# Shaping an antibody Fv against a GYD domain-containing protein

The target was a GYD domain-containing protein from Chloroflexota.

Target sequence: MARYLATIEGTTEAFRGFIQNPENRQTANQPLFNSLGFDIEHYWFGVGETNIYLVFTTADDDADTQALVMAVCASGIVHSMKVSRIMTAEEGVVAMKRAAAIVYSAPGNS

Starting Fv, numbered sequentially along each chain: VH: QVQLVQSGAEVKKPGASVKVSCKGSGYFFLLNAMHWVRQAPGQRLEWIGEIITLKGVAKYNQKFKGRVTLTVDISASTAYMELSSLRSEDTAVYYCARLAFIVGSYIDIWGQGTLVTVSS VL: DVVMTQSPLSLPVTPGEPASISCRSSQSLQRDDGVNKLNWYLQKPGQSPQLLIYGAIYRYSGVPDRFSGSGSGTDFTLKISRVEAEDVGVYYCMQDYQLPFTFGQGTKVEIK

Predicted complex (target, then binder):
Amino acid sequence: MARYLATIEGTTEAFRGFIQNPENRQTANQPLFNSLGFDIEHYWFGVGETNIYLVFTTADDDADTQALVMAVCASGIVHSMKVSRIMTAEEGVVAMKRAAAIVYSAPGNS
Amino acid sequence: QVQLVQSGAEVKKPGASVKVSCKGSGYFFLLNAMHWVRQAPGQRLEWIGEIITLKGVAKYNQKFKGRVTLTVDISASTAYMELSSLRSEDTAVYYCARLAFIVGSYIDIWGQGTLVTVSS
Amino acid sequence: DVVMTQSPLSLPVTPGEPASISCRSSQSLQRDDGVNKLNWYLQKPGQSPQLLIYGAIYRYSGVPDRFSGSGSGTDFTLKISRVEAEDVGVYYCMQDYQLPFTFGQGTKVEIK
């Protein structure tokens, strides 16, 4: 399961739309994301800024995620969108154990 | 301006199929759902199904199970509805209608309608 | 399926007078964020439906302020404060709370 953090700068038009139709944006967008094979875990508004922070997951490959990013950017509804692949703290423990194995060589390597 | 332009009226015999096209313009086609709705003479509007245009994922009203197929041609910004095994009660005006996900979550724009007449 | 019931089914009106159309759903259309997933459409003679009200209470862009929506849960109302000749046609409520989307029977509004 791949997890992504999207940092989205909304346009004036997007925020006008939100004000004209107040609703939970995670709930409103979830059917679209689910239909595309994604699940929204978190939808946050940056306080005092125009950024929206979106955490979503997929079982599909990175091409589907990149296609979503490209389509959203081409739509003109966002000023910018930056997507980073992220992992949980628990997944990070697996990475730490593998890093330890890389650093500690068999006797006679040092 | 946002427009949905549908193909012209069709006359079909029972048991045939019909394929209605719906071309979108004036908006970004891919981040929307296209819905299909019909209206038989003197009857209420009836939802047929939806297709999410980015991946072509469709959902159908179970009333039409097995007889309706929704598709998209992304390069032509066109959605299609095919209804097979036509019956006289399928005589209706068929509409496409847009649902924009990202900013709104409601059907706002409708095509002009396509009359499909099924008669022997 | 959610059953949508409109009343009246026929509504003759005099221009300049108010009109009111009721819509009832077989289950609540209210989401957990308080939004009611109920829309109102007008189908003028020979035309496709056009959106008037979404979310039960919000006027769509370009819709005159003589149109207003109210209600929540299972009971909804569309009001026209002063009917004009151009307002004739069939009015439909529609729920977009869950698939399949379903419509009321329609209310035919006509002059006189």

All structures and binding effects here were computed rather than measured, so they may be mistaken.

## CDR-L1 and its surroundings

The first trial changed VL aspartate 32 to asparagine, and predicted affinity fell. This CDR-L1 aspartate had no steady contact with the target, and the mutant could not be placed reliably, so contacts did not explain the loss.

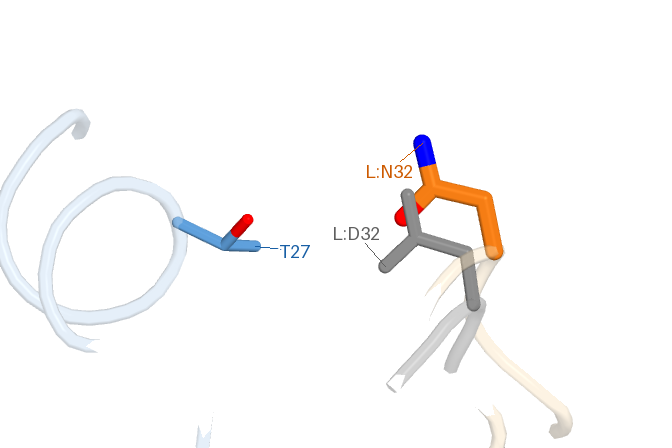
VL aspartate 32 to asparagine near target Thr27, with the old side chain in gray, the new one in orange and the target in blue. Here and below, any dashes link polar atoms that lie close in one sampled model; the discussion ignores those that don't recur across predictions.

Changing VL valine 35 to glutamate gave a poorer predicted binder than the starting design. The valine, also in CDR-L1, had rested against target Glu23. The mutant's binding geometry was uncertain, but repulsion between neighboring carboxylates was a plausible cause.

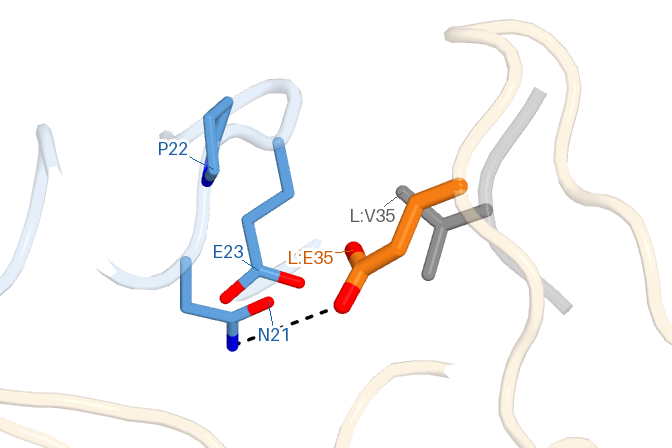
VL valine 35 to glutamate, with target Asn21, Pro22 and Glu23.

## CDR-H3 and the surrounding loops

The next trial combined VH isoleucine 52 to valine, VH alanine 100 to proline and VL tyrosine 58 to arginine, leaving predicted affinity about the same. In CDR-H2, the valine kept the contact with target Ser35 and added Leu36. In CDR-L2, the arginine traded packing against target Pro22 for packing and a hydrogen bond with Asn21. Neither residue at VH position 100 engaged the target steadily. The starting design remained the current lead.

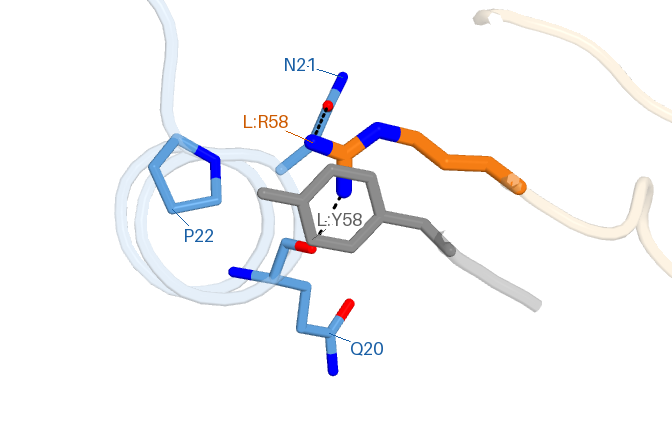
VL tyrosine 58 to arginine, with target Gln20, Asn21 and Pro22.

Mutating VH phenylalanine 101 to leucine was predicted to be harmful. This CDR-H3 phenylalanine had lain against target Leu32 while its backbone hydrogen-bonded to Arg25. No dependable complex emerged for the mutant. Leucine is also hydrophobic, so the ring's size or flat shape may have mattered.

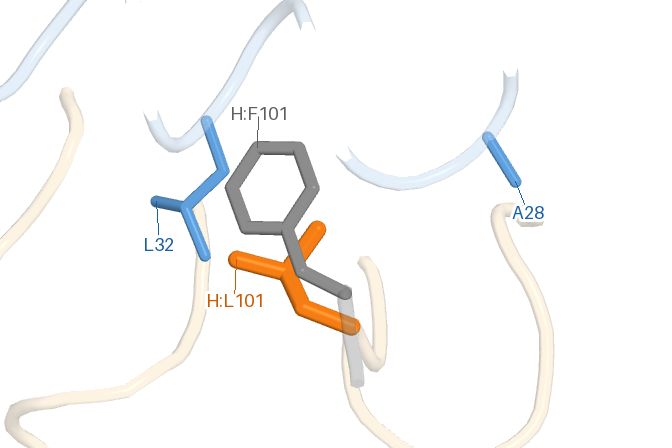
VH phenylalanine 101 to leucine, with target Ala28 and Leu32.

A design pairing VH tyrosine 106 to histidine with VL aspartate 33 to threonine underperformed the current lead in silico. The tyrosine had only grazed target Asn21. The aspartate had sat near the like charge of target Glu23, but it also contacted Asn24 and hydrogen-bonded to its backbone. Disturbing that bond may have outweighed any relief from repulsion, although the new arrangement was unresolved and neither mutation was tested alone.

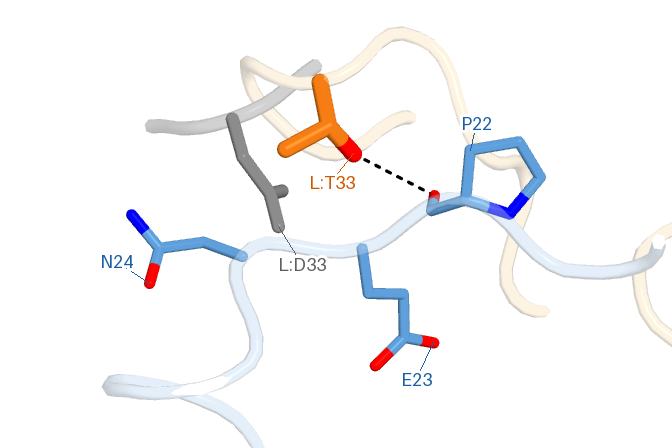
VL aspartate 33 to threonine, with target Pro22, Glu23 and Asn24.

VH phenylalanine 101 to valine, VH valine 103 to glutamine and VL tyrosine 58 to threonine came together in a design expected to be a weaker binder. The mutations removed the rings lying against target Leu32 and Pro22, and put a longer polar side chain where valine had brushed Gly17, Asn21 and Arg25. Modelling gave no trustworthy placement. The result fitted a preference for phenylalanine at VH position 101, but any of the mutations could have contributed.

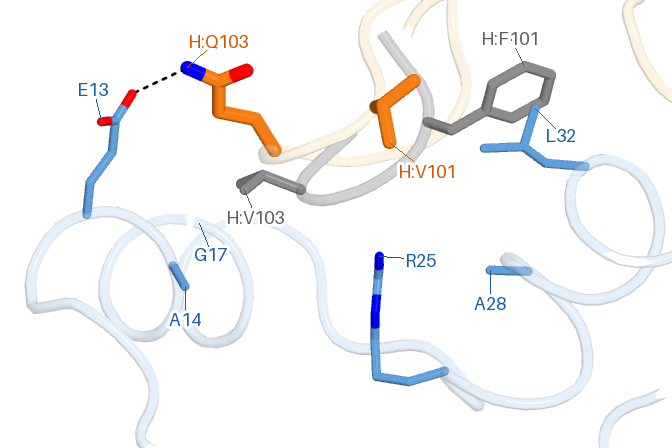
VH phenylalanine 101 to valine and valine 103 to glutamine, with target Ala14, Gly17, Arg25 and Leu32.

## CDR-H1, CDR-H2 and the target helices

With VH leucine 31 to tryptophan and VL valine 35 to tyrosine, predicted affinity fell. The CDR-H1 leucine had nestled against Ala71 and Val72 on a target helix, and the valine against target Glu23. The larger rings may have crowded either site, though the mutant complex was too uncertain to show this.

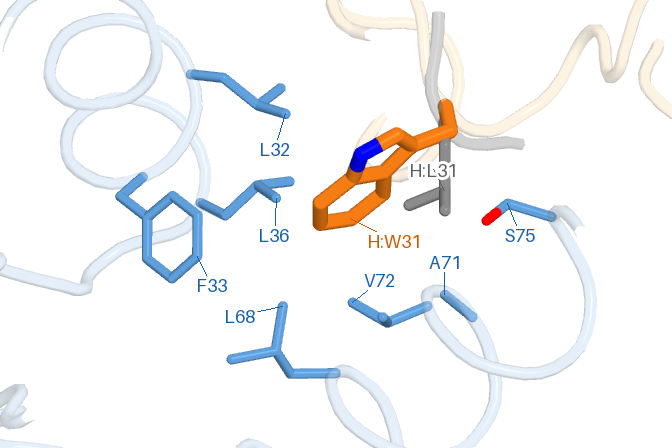
VH leucine 31 to tryptophan, with target Leu32, Leu36, Leu68, Ala71 and Val72.

Changing VH lysine 55 to serine produced a far better predicted binder, which became the current lead. The CDR-H2 lysine had formed salt bridges with target Asp60 and Asp64, touched Leu36 and hydrogen-bonded to its backbone. Serine gave up the salt bridges, hydrogen-bonded to target Ser35 and fitted against Ser35 and Leu36. Nearby, VH Ile52 and Leu54 both reached target Leu32, and VH Leu54 exchanged target Leu36 for Leu68.

A short polar side chain probably let the loop settle more snugly against the helices. Salt bridges do not always repay the cost of stripping water from charges and immobilizing a long side chain.

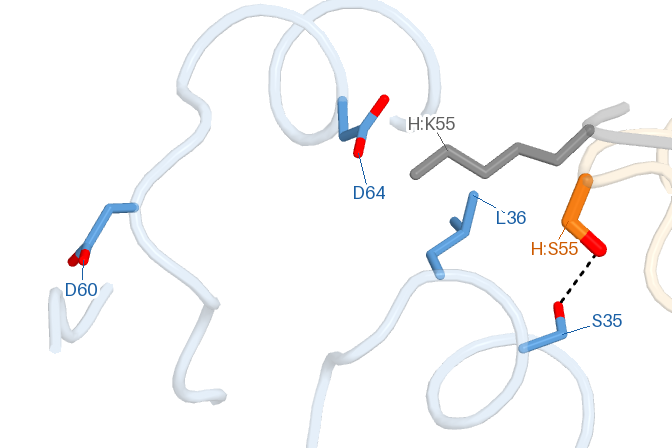
VH lysine 55 to serine, with target Ser35, Leu36, Asp60 and Asp64.

## The CDR-H3 tip and the VL rim

Together, VH isoleucine 102 to leucine and VL tyrosine 54 to serine were predicted to be helpful, and both were carried forward. Leucine preserved the backbone hydrogen bond to target Arg25 and the contact with Ile77. The framework tyrosine had bonded to the backbone of target Gln20 and leaned on Asn21, whereas serine only skimmed Asn21.

Elsewhere, VH Gly104 gained a backbone hydrogen bond to target Arg25, and VH Leu31 reached target Leu32. VH Leu54 returned to target Leu36, leaving Leu32, Leu68 and Ala71. The benefit may have come from this broader resettling, and could not be assigned to either mutation.

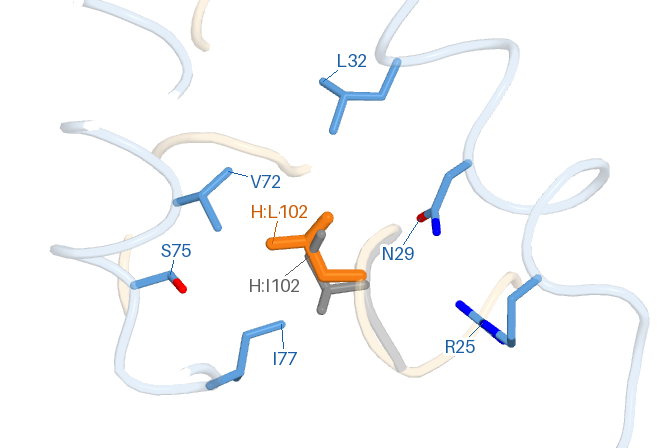
VH isoleucine 102 to leucine, with target Arg25, Leu32, Val72 and Ile77.

The combination of VH asparagine 32 to serine, VH valine 103 to threonine and VL arginine 31 to glutamine was predicted to be harmless but no help, and was not kept. VH position 32 had no steady contact before or after. Threonine loosened the valine's packing against target Ala14 and Ile77, while glutamine lost the arginine's salt bridge to target Glu23 and scarcely reached Thr27. Perhaps in compensation, VH Ser105 gained a backbone hydrogen bond to target Glu23, and VL Asp33 no longer sat near that glutamate's charge.

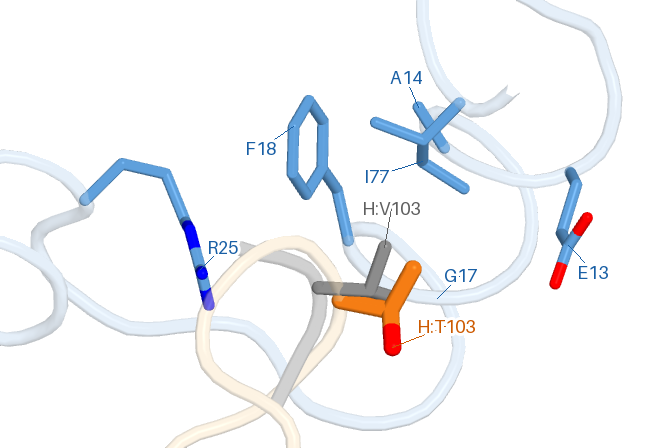
VH valine 103 to threonine, with target Ala14, Gly17, Phe18, Arg25 and Ile77.

Another trial joined VH tyrosine 106 to asparagine, VL arginine 31 to serine and VL tyrosine 60 to isoleucine, and it underperformed in silico. In the current lead, VH Tyr106 lay against target Asn21, which the smaller asparagine hardly reached. Serine lost the arginine's contacts with target Glu23 and Thr27, while VL position 60 stayed at the fringe of target Gln20. The lost contacts may have outweighed the separation of VL Asp33 from target Glu23.

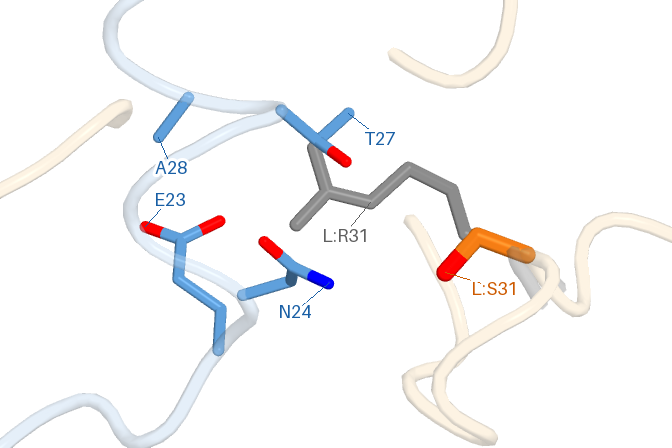
VL arginine 31 to serine, with target Glu23, Asn24, Thr27 and Ala28.

After VH leucine 102 to phenylalanine, VH valine 103 to isoleucine and VL arginine 31 to leucine, predicted affinity held roughly level, and the current lead stood. Phenylalanine kept the existing contacts and spread onto target Asn29, Leu32, Phe33 and Val72. Isoleucine touched target Gly17 and Ile77 and made a backbone hydrogen bond to Arg25, while VH Gly104 lost its own. The VL salt bridge to target Glu23 also disappeared. Broader hydrophobic contact thus brought no net predicted gain in this combination.

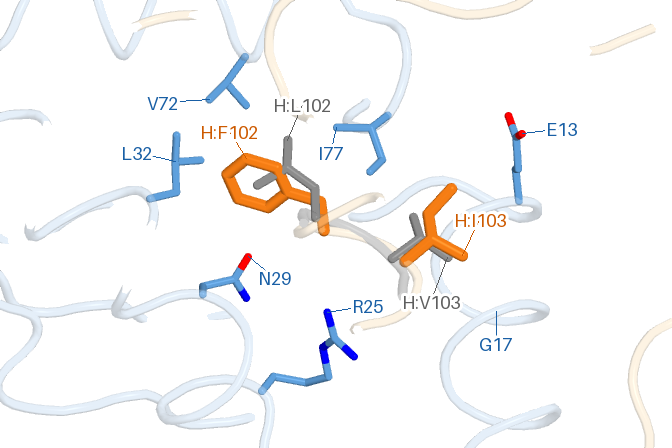
VH leucine 102 to phenylalanine and valine 103 to isoleucine, with target Gly17, Arg25, Asn29, Leu32, Val72 and Ile77.

On its own, VH tyrosine 106 to phenylalanine was predicted to be harmless, though it was not adopted. Both rings rested on target Asn21, suggesting that the hydroxyl contributed little.

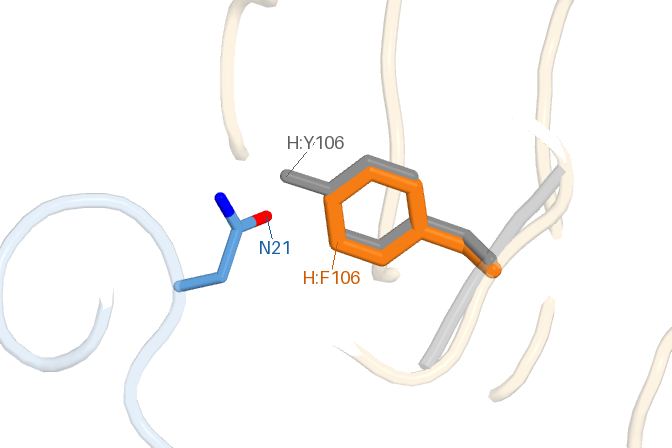
VH tyrosine 106 to phenylalanine, with target Asn21.

When VH alanine 100 to valine accompanied VH valine 103 to threonine and VL arginine 31 to glutamine, predicted affinity rose, and all were kept. This time threonine retained the packing against target Ala14 and Ile77. Glutamine only brushed target Glu23 and Thr27, and VL Asp33 again lay clear of the glutamate's charge. VH Val100, like the alanine, had no steady target contact.

The same threonine and glutamine had brought no gain alongside VH asparagine 32 to serine. Valine might therefore have supported the shape of CDR-H3, or that serine might have masked a benefit. The contacts did not settle which.

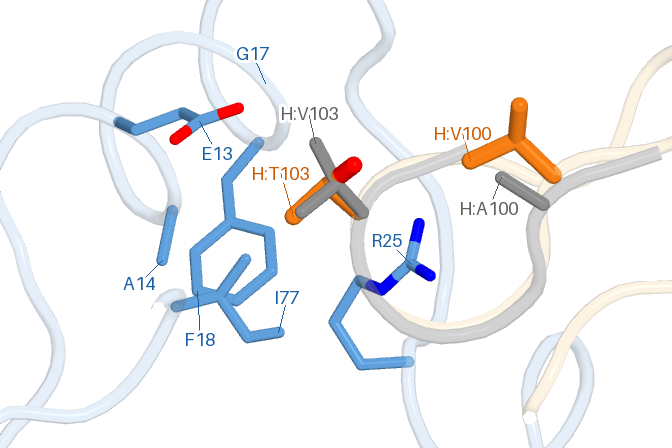
VH valine 103 to threonine and alanine 100 to valine, with target Ala14, Gly17, Arg25 and Ile77.

## The interface as a whole

This design was the best overall, with a confidently modelled interface, and was expected to be a far stronger binder than the start. It carried VH Ser55, Val100, Leu102 and Thr103, along with VL Gln31 and Ser54.

Final sequence: VH: QVQLVQSGAEVKKPGASVKVSCKGSGYFFLLNAMHWVRQAPGQRLEWIGEIITLSGVAKYNQKFKGRVTLTVDISASTAYMELSSLRSEDTAVYYCARLVFLTGSYIDIWGQGTLVTVSS VL: DVVMTQSPLSLPVTPGEPASISCRSSQSLQQDDGVNKLNWYLQKPGQSPQLLISGAIYRYSGVPDRFSGSGSGTDFTLKISRVEAEDVGVYYCMQDYQLPFTFGQGTKVEIK

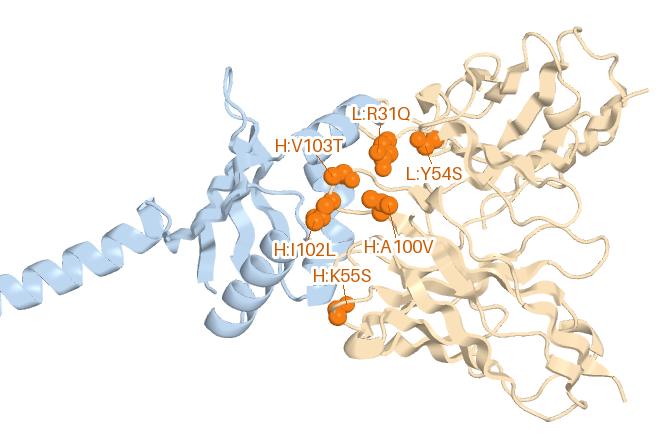
The final complex, with the target in pale blue, the binder in pale orange and side chains that differ from the start as orange spheres.

The predictions favored hydrophobic VH side chains against the target helices: Phe28 and Leu31 around target Ala71, and Ile52, Leu54 and Phe101 along target Leu32 to Leu36. The clearest preference was for a small, polar serine over lysine at VH position 55, beside target Ser35. In CDR-H3, the favored design offered backbone hydrogen bonds to target Arg25, set Leu102 and Thr103 against target Ile77, and kept an aromatic ring at position 106 on target Asn21.

Along the target loop from Asn21 to Asn24, the favored VL contacts were largely polar: hydrogen bonds from Asp33, Ser54 and Tyr58, and a salt bridge from Lys37, with compact Val35 alongside. The salt bridge from VL Arg31 appeared dispensable in some combinations. The predictions argued against shrinking VH Phe101, putting glutamate at VL position 35, replacing VL Asp32 with asparagine, or introducing bulky rings at VH position 31 and VL position 35 together.